Researcher: The target is a nuclease from unclassified Hydrogenophilales: MDATNTQHKIRLAGIDSPEKSQPFGQVCKKSLSDLAYDHVASVESTKLDRYGRVIGKVLVNGQDVNLQQVRRGCGWHYKKYQNEQILDDRLIYNAAEESARASKVGLWADHEPVPPWEWRKVRRK

The starting nanobody, numbered sequentially, is: DVQLVESGGGVVQPGGSLRLSCVASGYTSGLYLMGWYRQAPGKEREKVAHIIDGGYTNYADSAKGRFTISRDESKNTVYLQMNSLRPEDTAAYYCRADDFRYFRHYWGQGTLVTVSS

This is the structural model for those sequences.
């Protein structure tokens, strides 16, 4: 089952994750499914993006799924997305990314990981 | 818990080849990454290569073009084909595996590779 099919309606606030075709895209899609599939989730929304998706923090049993993706090396705490977040989350997500980088978990195991926003540029003409 | 057992190390002359194997056993269903690291005497452990779910491979600069990482169909065994070996490749080679549900790496006990004339 593909939990990311619902991502066309919901985007995880404050993070940018590997694209489906990108290294770790499939791994991180599986991680998100493990966290959210078949669970009751709530969404704390701050706004819509330009594609009409709800930008929000996904909670499952009180657990912040966005943050867990960062902790697992499945999300970049991208500075351009920080205005999507409440203040406490900005600090927590930054610390989680630093920890994932130091521990070389998930995408941080790559020698030279390419951020998703740079990956998208390669696909442009 | 996951156990990793390496094999295939040995002594080889410069320009030679070796194939390392690593077998994972235990609770392996969550493994998303298997790879090889090495540690030469007096140096820090360094990445050589890894392979992840989906088949993507990633190599350190020192390994590119000479080493090839691969994995069997069960995804429980990873290989490192090492060609054109040099004296600076002499090291203990360690298998690594990661599970996306835990914040730790699993390590094997290592296999020695010595490249000398």
């Amino acid at each position: 089952m593909d939990a990311t099919n619902t991502q066309h309606k919901i985007r995880l606030a404050g993070i940018d994750s590997p694209e489906k075709s990108q290294p770790f895209g499939q791994v991180c899609k599986k991680s998100l499914s493990d966290l959210a599939y078949d669970h009751v989730a709530s969404v704390e929304s701050t706004k819509l993006d330009r594609y009409g998706r709800v930008i929000g923090k996904v909670l499952v049993n009180g657990q912040d799924v966005n943050l867990q993706q960062v902790r697992r090396g499945c999300g970049w705490h991208y500075k351009k997305y920080q205005n999507e977040q409440i203040l406490d989350d900005r600090l927590i997500y930054n610390a989680a990314e630093e920890s994932a980088r130091a521990s070389k978990v998930g995408l941080w195991a790559d020698h030279e990981p390419v951020p998703p926003w740079e990956w998208r540029k390669v696909r442009r003409k | 818990d996951v156990q990793l057992v390496e094999s295939g190390g040995g002594v080889v002359q410069p320009g030679g080849s070796l194939r390392l194997s690593c077998v994972a056993s235990g609770y392996t269903s969550g493994l998303y990454l298997m790879g090889w690291y090495r540690q030469a005497p007096g140096k820090e452990r360094e990445k050589v290569a890894h392979i992840i779910d989906g088949g993507y491979t990633n190599y350190a600069d020192s390994a590119k073009g000479r080493f090839t990482i691969s994995r069997d169909e069960s995804k429980n065994t990873v290989y490192l084909q090492m060609n054109s070996l040099r004296p600076e490749d002499t090291a203990a080679y360690y298998c690594r595996a990661d599970d996306f549900r835990y914040f730790r790496h699993y390590w094997g006990q290592g296999t020695l590779v010595t490249v000398s004339s």

Modeller: All the structures and binding effects here are computed, not measured.

Researcher: What does Leu33Phe do in the nanobody's CDR1?

Modeller: It is predicted to be deleterious. Leucine only grazes target Phe24 and Ala109. Phenylalanine rests against Ala109, but a hydrogen bond to target Asp110 passes from binder His50 to Asn58, so the ring may disturb its neighbours. The starting design remains the running best.

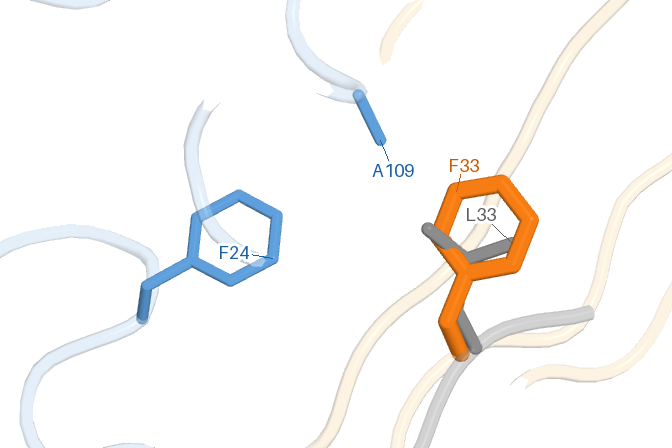
Leu33Phe near target Phe24 and Ala109, with the old side chain gray, the new one orange and target residues blue. The close-ups each come from a single predicted structure, whose polar contacts are dashed; the discussion ignores those that don't recur across predictions.

Researcher: And Asn58Tyr, in CDR2?

Modeller: This candidate is predicted to bind far worse. Asparagine lies against the target loop at Asp110 and His111, hydrogen-bonding to the His111 backbone. With tyrosine, no reliable binding arrangement emerges. Perhaps the ring is too large to replace that compact amide.

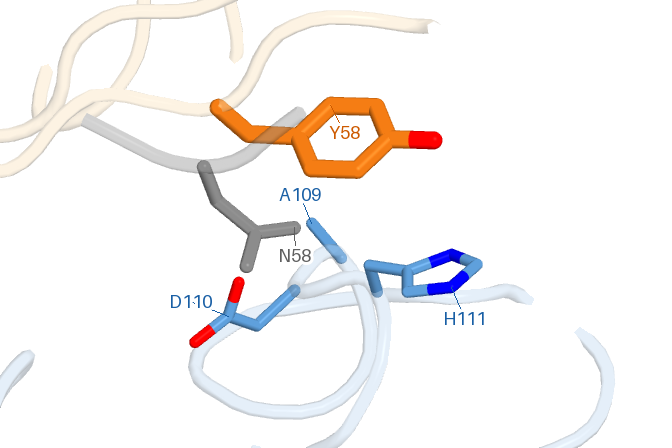
Asn58Tyr with target Ala109, Asp110 and His111.

Researcher: How does Tyr32Asn fare in CDR1?

Modeller: The predicted effect is strongly negative. Tyrosine nestles against target Phe24, Val27 and Gly106 and hydrogen-bonds to the Gly106 backbone. Asparagine leaves the complex poorly defined, probably because it is too short and polar to cover this hydrophobic patch.

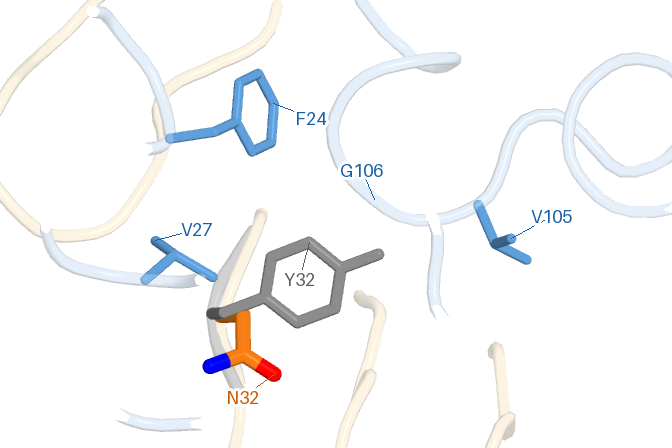
Tyr32Asn, laid onto the earlier pose, with target Phe24, Val27, Val105 and Gly106.

Researcher: What about Tyr32Ile?

Modeller: It is expected to reduce affinity sharply, again with uncertain placement. Isoleucine is hydrophobic but lacks tyrosine's flat ring and hydroxyl. The two substitutions suggest that this site needs shape and reach, perhaps with hydrogen bonding too.

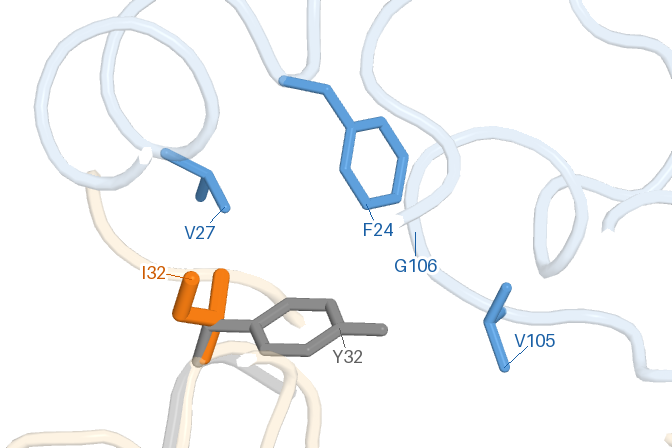
Tyr32Ile, laid onto the earlier pose, with target Phe24, Val27, Val105 and Gly106.

Researcher: What happens with Arg101Leu, in CDR3?

Modeller: It is predicted to be neutral. Arginine only brushes target Asp34 and Arg72, and leucine makes no lasting contact, so the positive charge seems dispensable. The running best is unchanged.

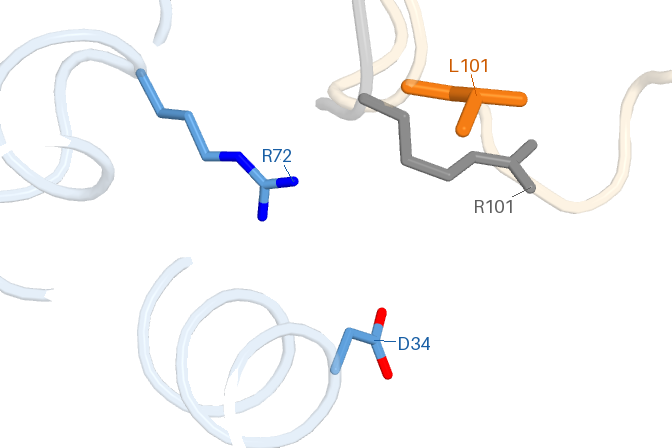
Arg101Leu with target Asp34 and Arg72.

Researcher: Suppose Asn58Trp and Tyr59Ile come together in CDR2?

Modeller: The pair is predicted to be highly deleterious. Binder Asn58 holds the target's Asp110–His111 loop while Tyr59 skims His111, and the candidate has no dependable docked position. Crowding at 58 would fit the tyrosine result, but either mutation could be responsible.

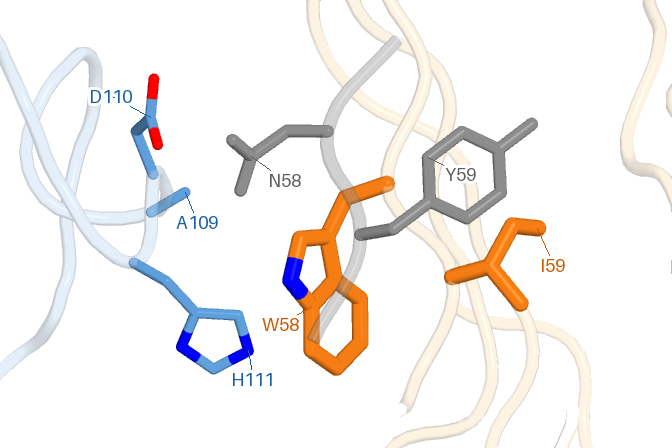
Asn58Trp and Tyr59Ile with target Ala109, Asp110 and His111.

Researcher: And Asn58Ser with His105Gln, in CDR3?

Modeller: That candidate is predicted to bind worse. Serine loses the bond to target His111 and hardly reaches Asp110. Glutamine keeps histidine's hydrogen bond to the target Ser103 backbone but gives up its packing against Val105. Binder Leu33 settles against target Phe24, apparently without compensating. The two mutations' effects cannot be separated.

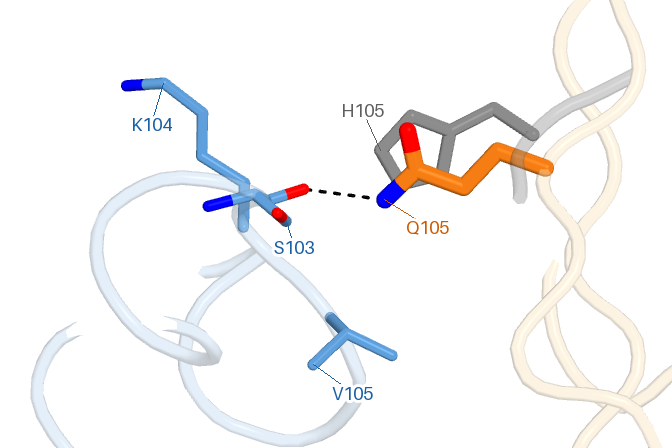
His105Gln with target Ser103, Lys104 and Val105.

Researcher: What about Gly54His in CDR2 with Phe103Pro in CDR3?

Modeller: A large drop in affinity is expected. Glycine has only marginal contact with target Gln26, whereas phenylalanine leans on target Arg71 and Arg72. After both mutations, the binding geometry is uncertain. Proline removes the aromatic ring and restricts the backbone, while histidine adds bulk; either might interfere.

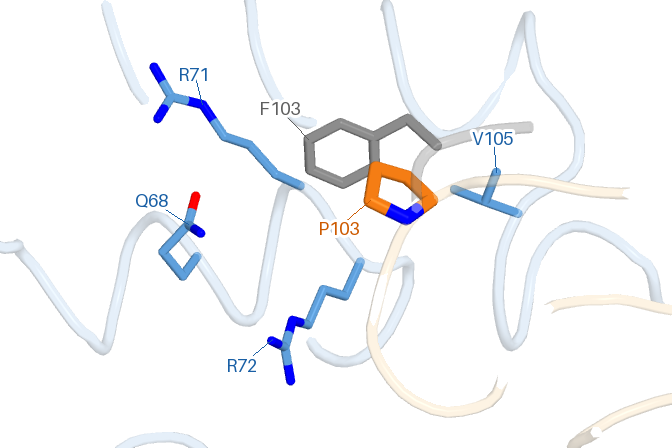
Phe103Pro, laid onto the earlier pose, with target Gln68, Arg71, Arg72 and Val105.

Researcher: How about Tyr56Trp, in CDR2?

Modeller: It is predicted to be beneficial and becomes the running best. Tyrosine sits against target Pro23, while tryptophan covers Gln22 as well. Aromatic faces pair well with proline rings, and the broader indole plausibly buries more of this loop.

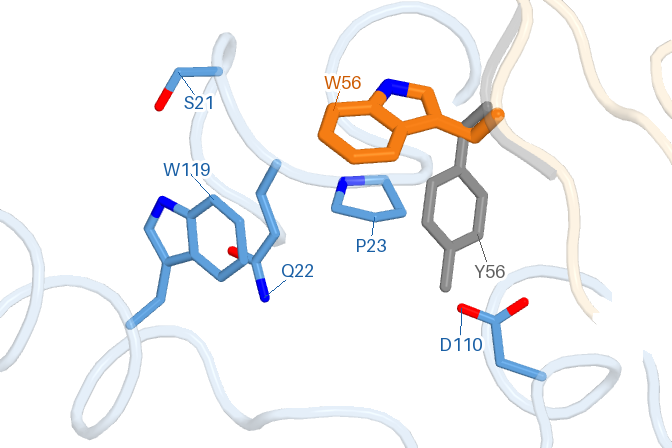
Tyr56Trp with target Ser21, Gln22, Pro23, Asp110 and Trp119.

Researcher: From there, what does Trp56Met do?

Modeller: The predicted effect is large and negative. Tryptophan's contacts with target Gln22 and Pro23 give way to an ill-defined complex. Methionine is hydrophobic but flexible, suggesting that the flat face shared by tyrosine and tryptophan matters. Trp56 stays.

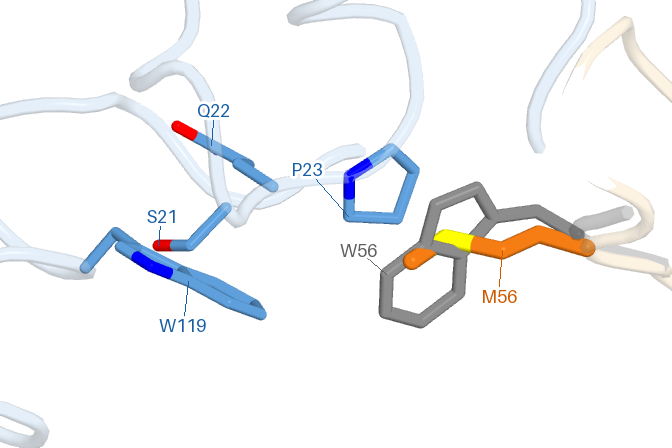
Trp56Met, laid onto the earlier pose, with target Ser21, Gln22, Pro23 and Trp119.

Researcher: And Ser29Ala, in CDR1?

Modeller: It is predicted to bind much worse. Serine scarcely meets target Lys30, yet with alanine the nanobody cannot be placed reliably. The contacts do not explain so large an effect.

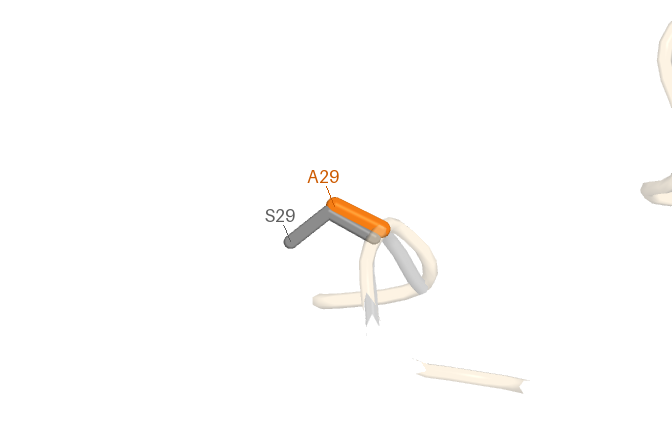
Ser29Ala, laid onto the earlier pose, with no target residue close enough to draw.

Researcher: What about Ser29Arg?

Modeller: This mutation is predicted to be neutral, and Ser29 stays. The backbone at binder position 29 now hydrogen-bonds to target Lys30, and binder Asp53 regains a salt bridge to that lysine seen in the starting design. Extra polar contacts need not help, possibly because they compete with water.

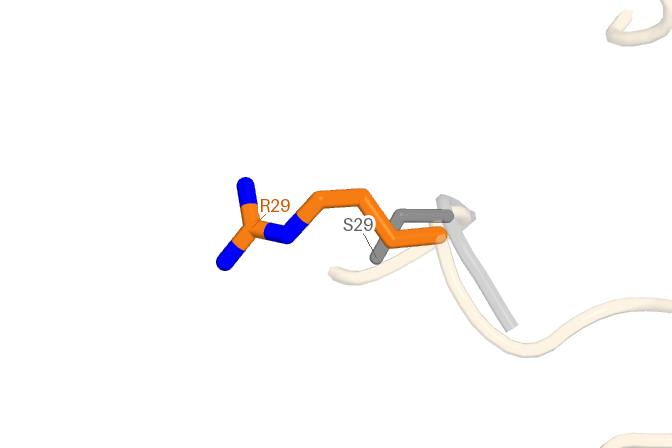
Ser29Arg, with no target residue close enough to draw.

Researcher: How does Phe103Asp do on its own?

Modeller: It is expected to reduce affinity greatly. Phenylalanine lies against target Arg71 and Arg72, and although aspartate complements their charge, no convincing complex results. This surface probably needs the ring's broad packing more than an opposite charge.

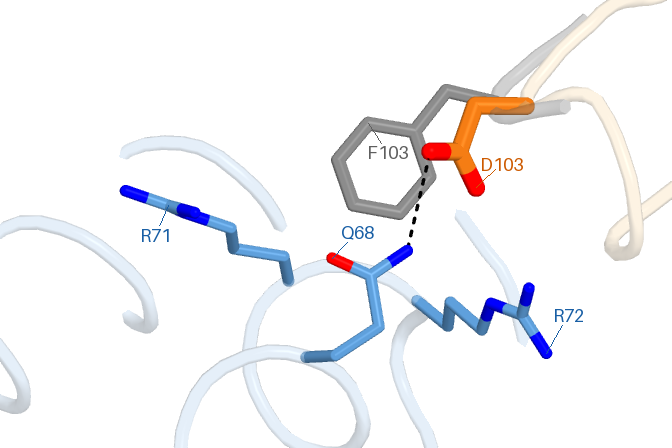
Phe103Asp with target Gln68, Arg71 and Arg72.

Researcher: What does Arg101Gly give?

Modeller: The predicted effect is positive, making this the running best. Arginine's faint contact with target Asp34 disappears, that with Arg72 stays faint, and binder Asn58 gains packing against target His111. Since leucine is neutral, charge removal alone is an unlikely explanation. Glycine's small size or backbone freedom may let CDR3 settle.

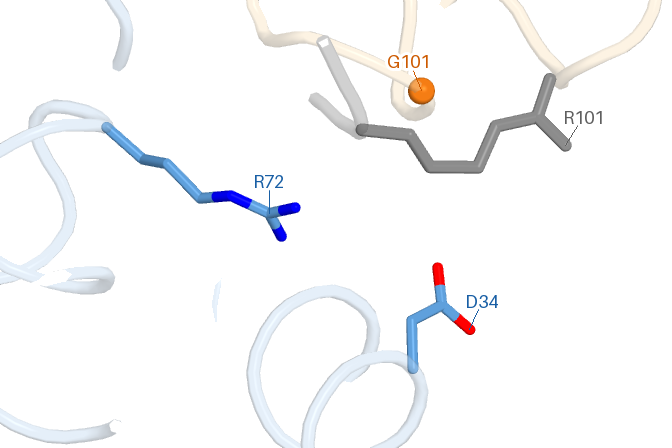
Arg101Gly with target Asp34 and Arg72.

Researcher: And Tyr59Phe in CDR2 together with Phe100Tyr in CDR3?

Modeller: The pair is expected to enhance affinity and is carried forward. One loses a hydroxyl and the other gains one, with both rings preserved. Binder position 59 still skims target His111, and position 100 rests on target Val27 and Lys30 before and after. These contacts do not explain the gain, and neither mutation can be credited alone.

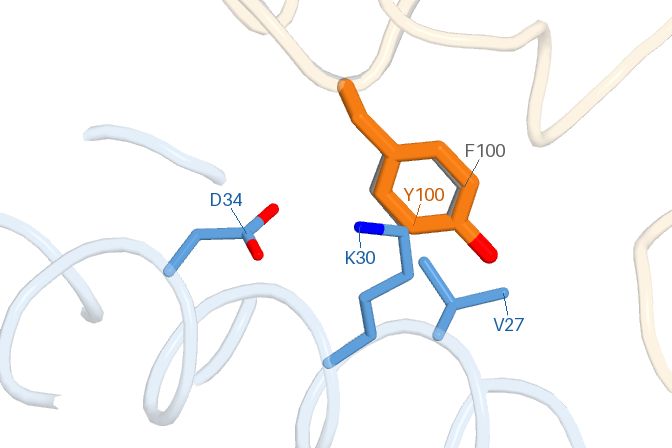
Phe100Tyr with target Val27, Lys30 and Asp34.

Researcher: What about Trp56Tyr in this design?

Modeller: It is predicted to be neutral, so Trp56 remains. Tryptophan here contacts target Gln22, Pro23 and Trp119. Tyrosine loses Trp119 but keeps the others and hydrogen-bonds to the target Ser21 backbone, perhaps an even trade. Tryptophan's earlier advantage seems to depend on the rest of the binder.

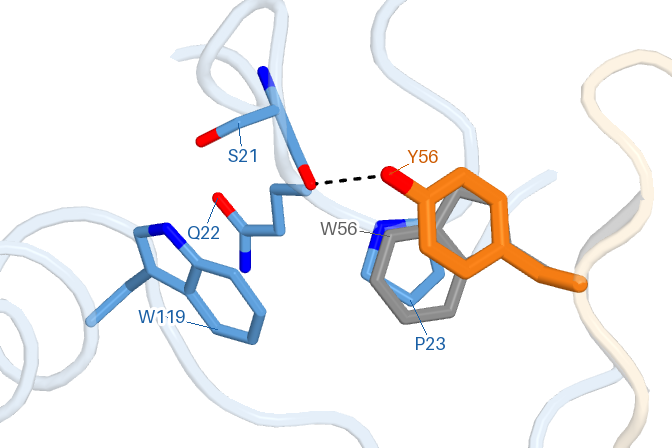
Trp56Tyr with target Ser21, Gln22, Pro23 and Trp119.

Researcher: Which design is best overall?

Modeller: The one with Tyr56Trp, Tyr59Phe, Phe100Tyr and Arg101Gly. It is predicted to bind far better than the start, with a confidently modelled interface. Its sequence is: DVQLVESGGGVVQPGGSLRLSCVASGYTSGLYLMGWYRQAPGKEREKVAHIIDGGWTNFADSAKGRFTISRDESKNTVYLQMNSLRPEDTAAYYCRADDYGYFRHYWGQGTLVTVSS

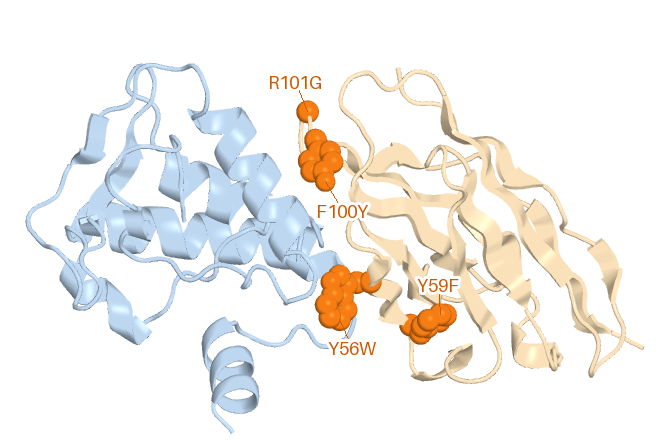
The whole final complex, target pale blue and binder pale orange, with side chains that differ from the start as orange spheres.

Researcher: What does this target want from a binder?

Modeller: The predictions favor aromatic faces at several binder positions. Tyr32 covers target Phe24, Val27 and Gly106, while tryptophan or tyrosine at 56 lies on the Gln22–Pro23 loop. Phe103 ends up against target Val27, Ser31, Arg72 and Cys74, and Tyr100 against Val27 and Lys30. Binder Ile52 adds hydrophobic contact with target Pro23 and Phe24.

Polar side chains hold the target's loop from Lys104 to His111 and the helix end before it. Binder Asn58, Lys47, Arg96 and His105 hydrogen-bond to the backbones of target His111, Ala109, Lys104 and Ser103 respectively, and binder His50 bonds to target Asp110. Of these binder residues, only Asn58 has a mutation tested alone.

The predictions also favor glycine at binder position 101 and the Phe59–Tyr100 pairing. They argue against non-aromatic replacements at 32, 56 and 103, bulky rings at 33 and 58, and alanine at 29.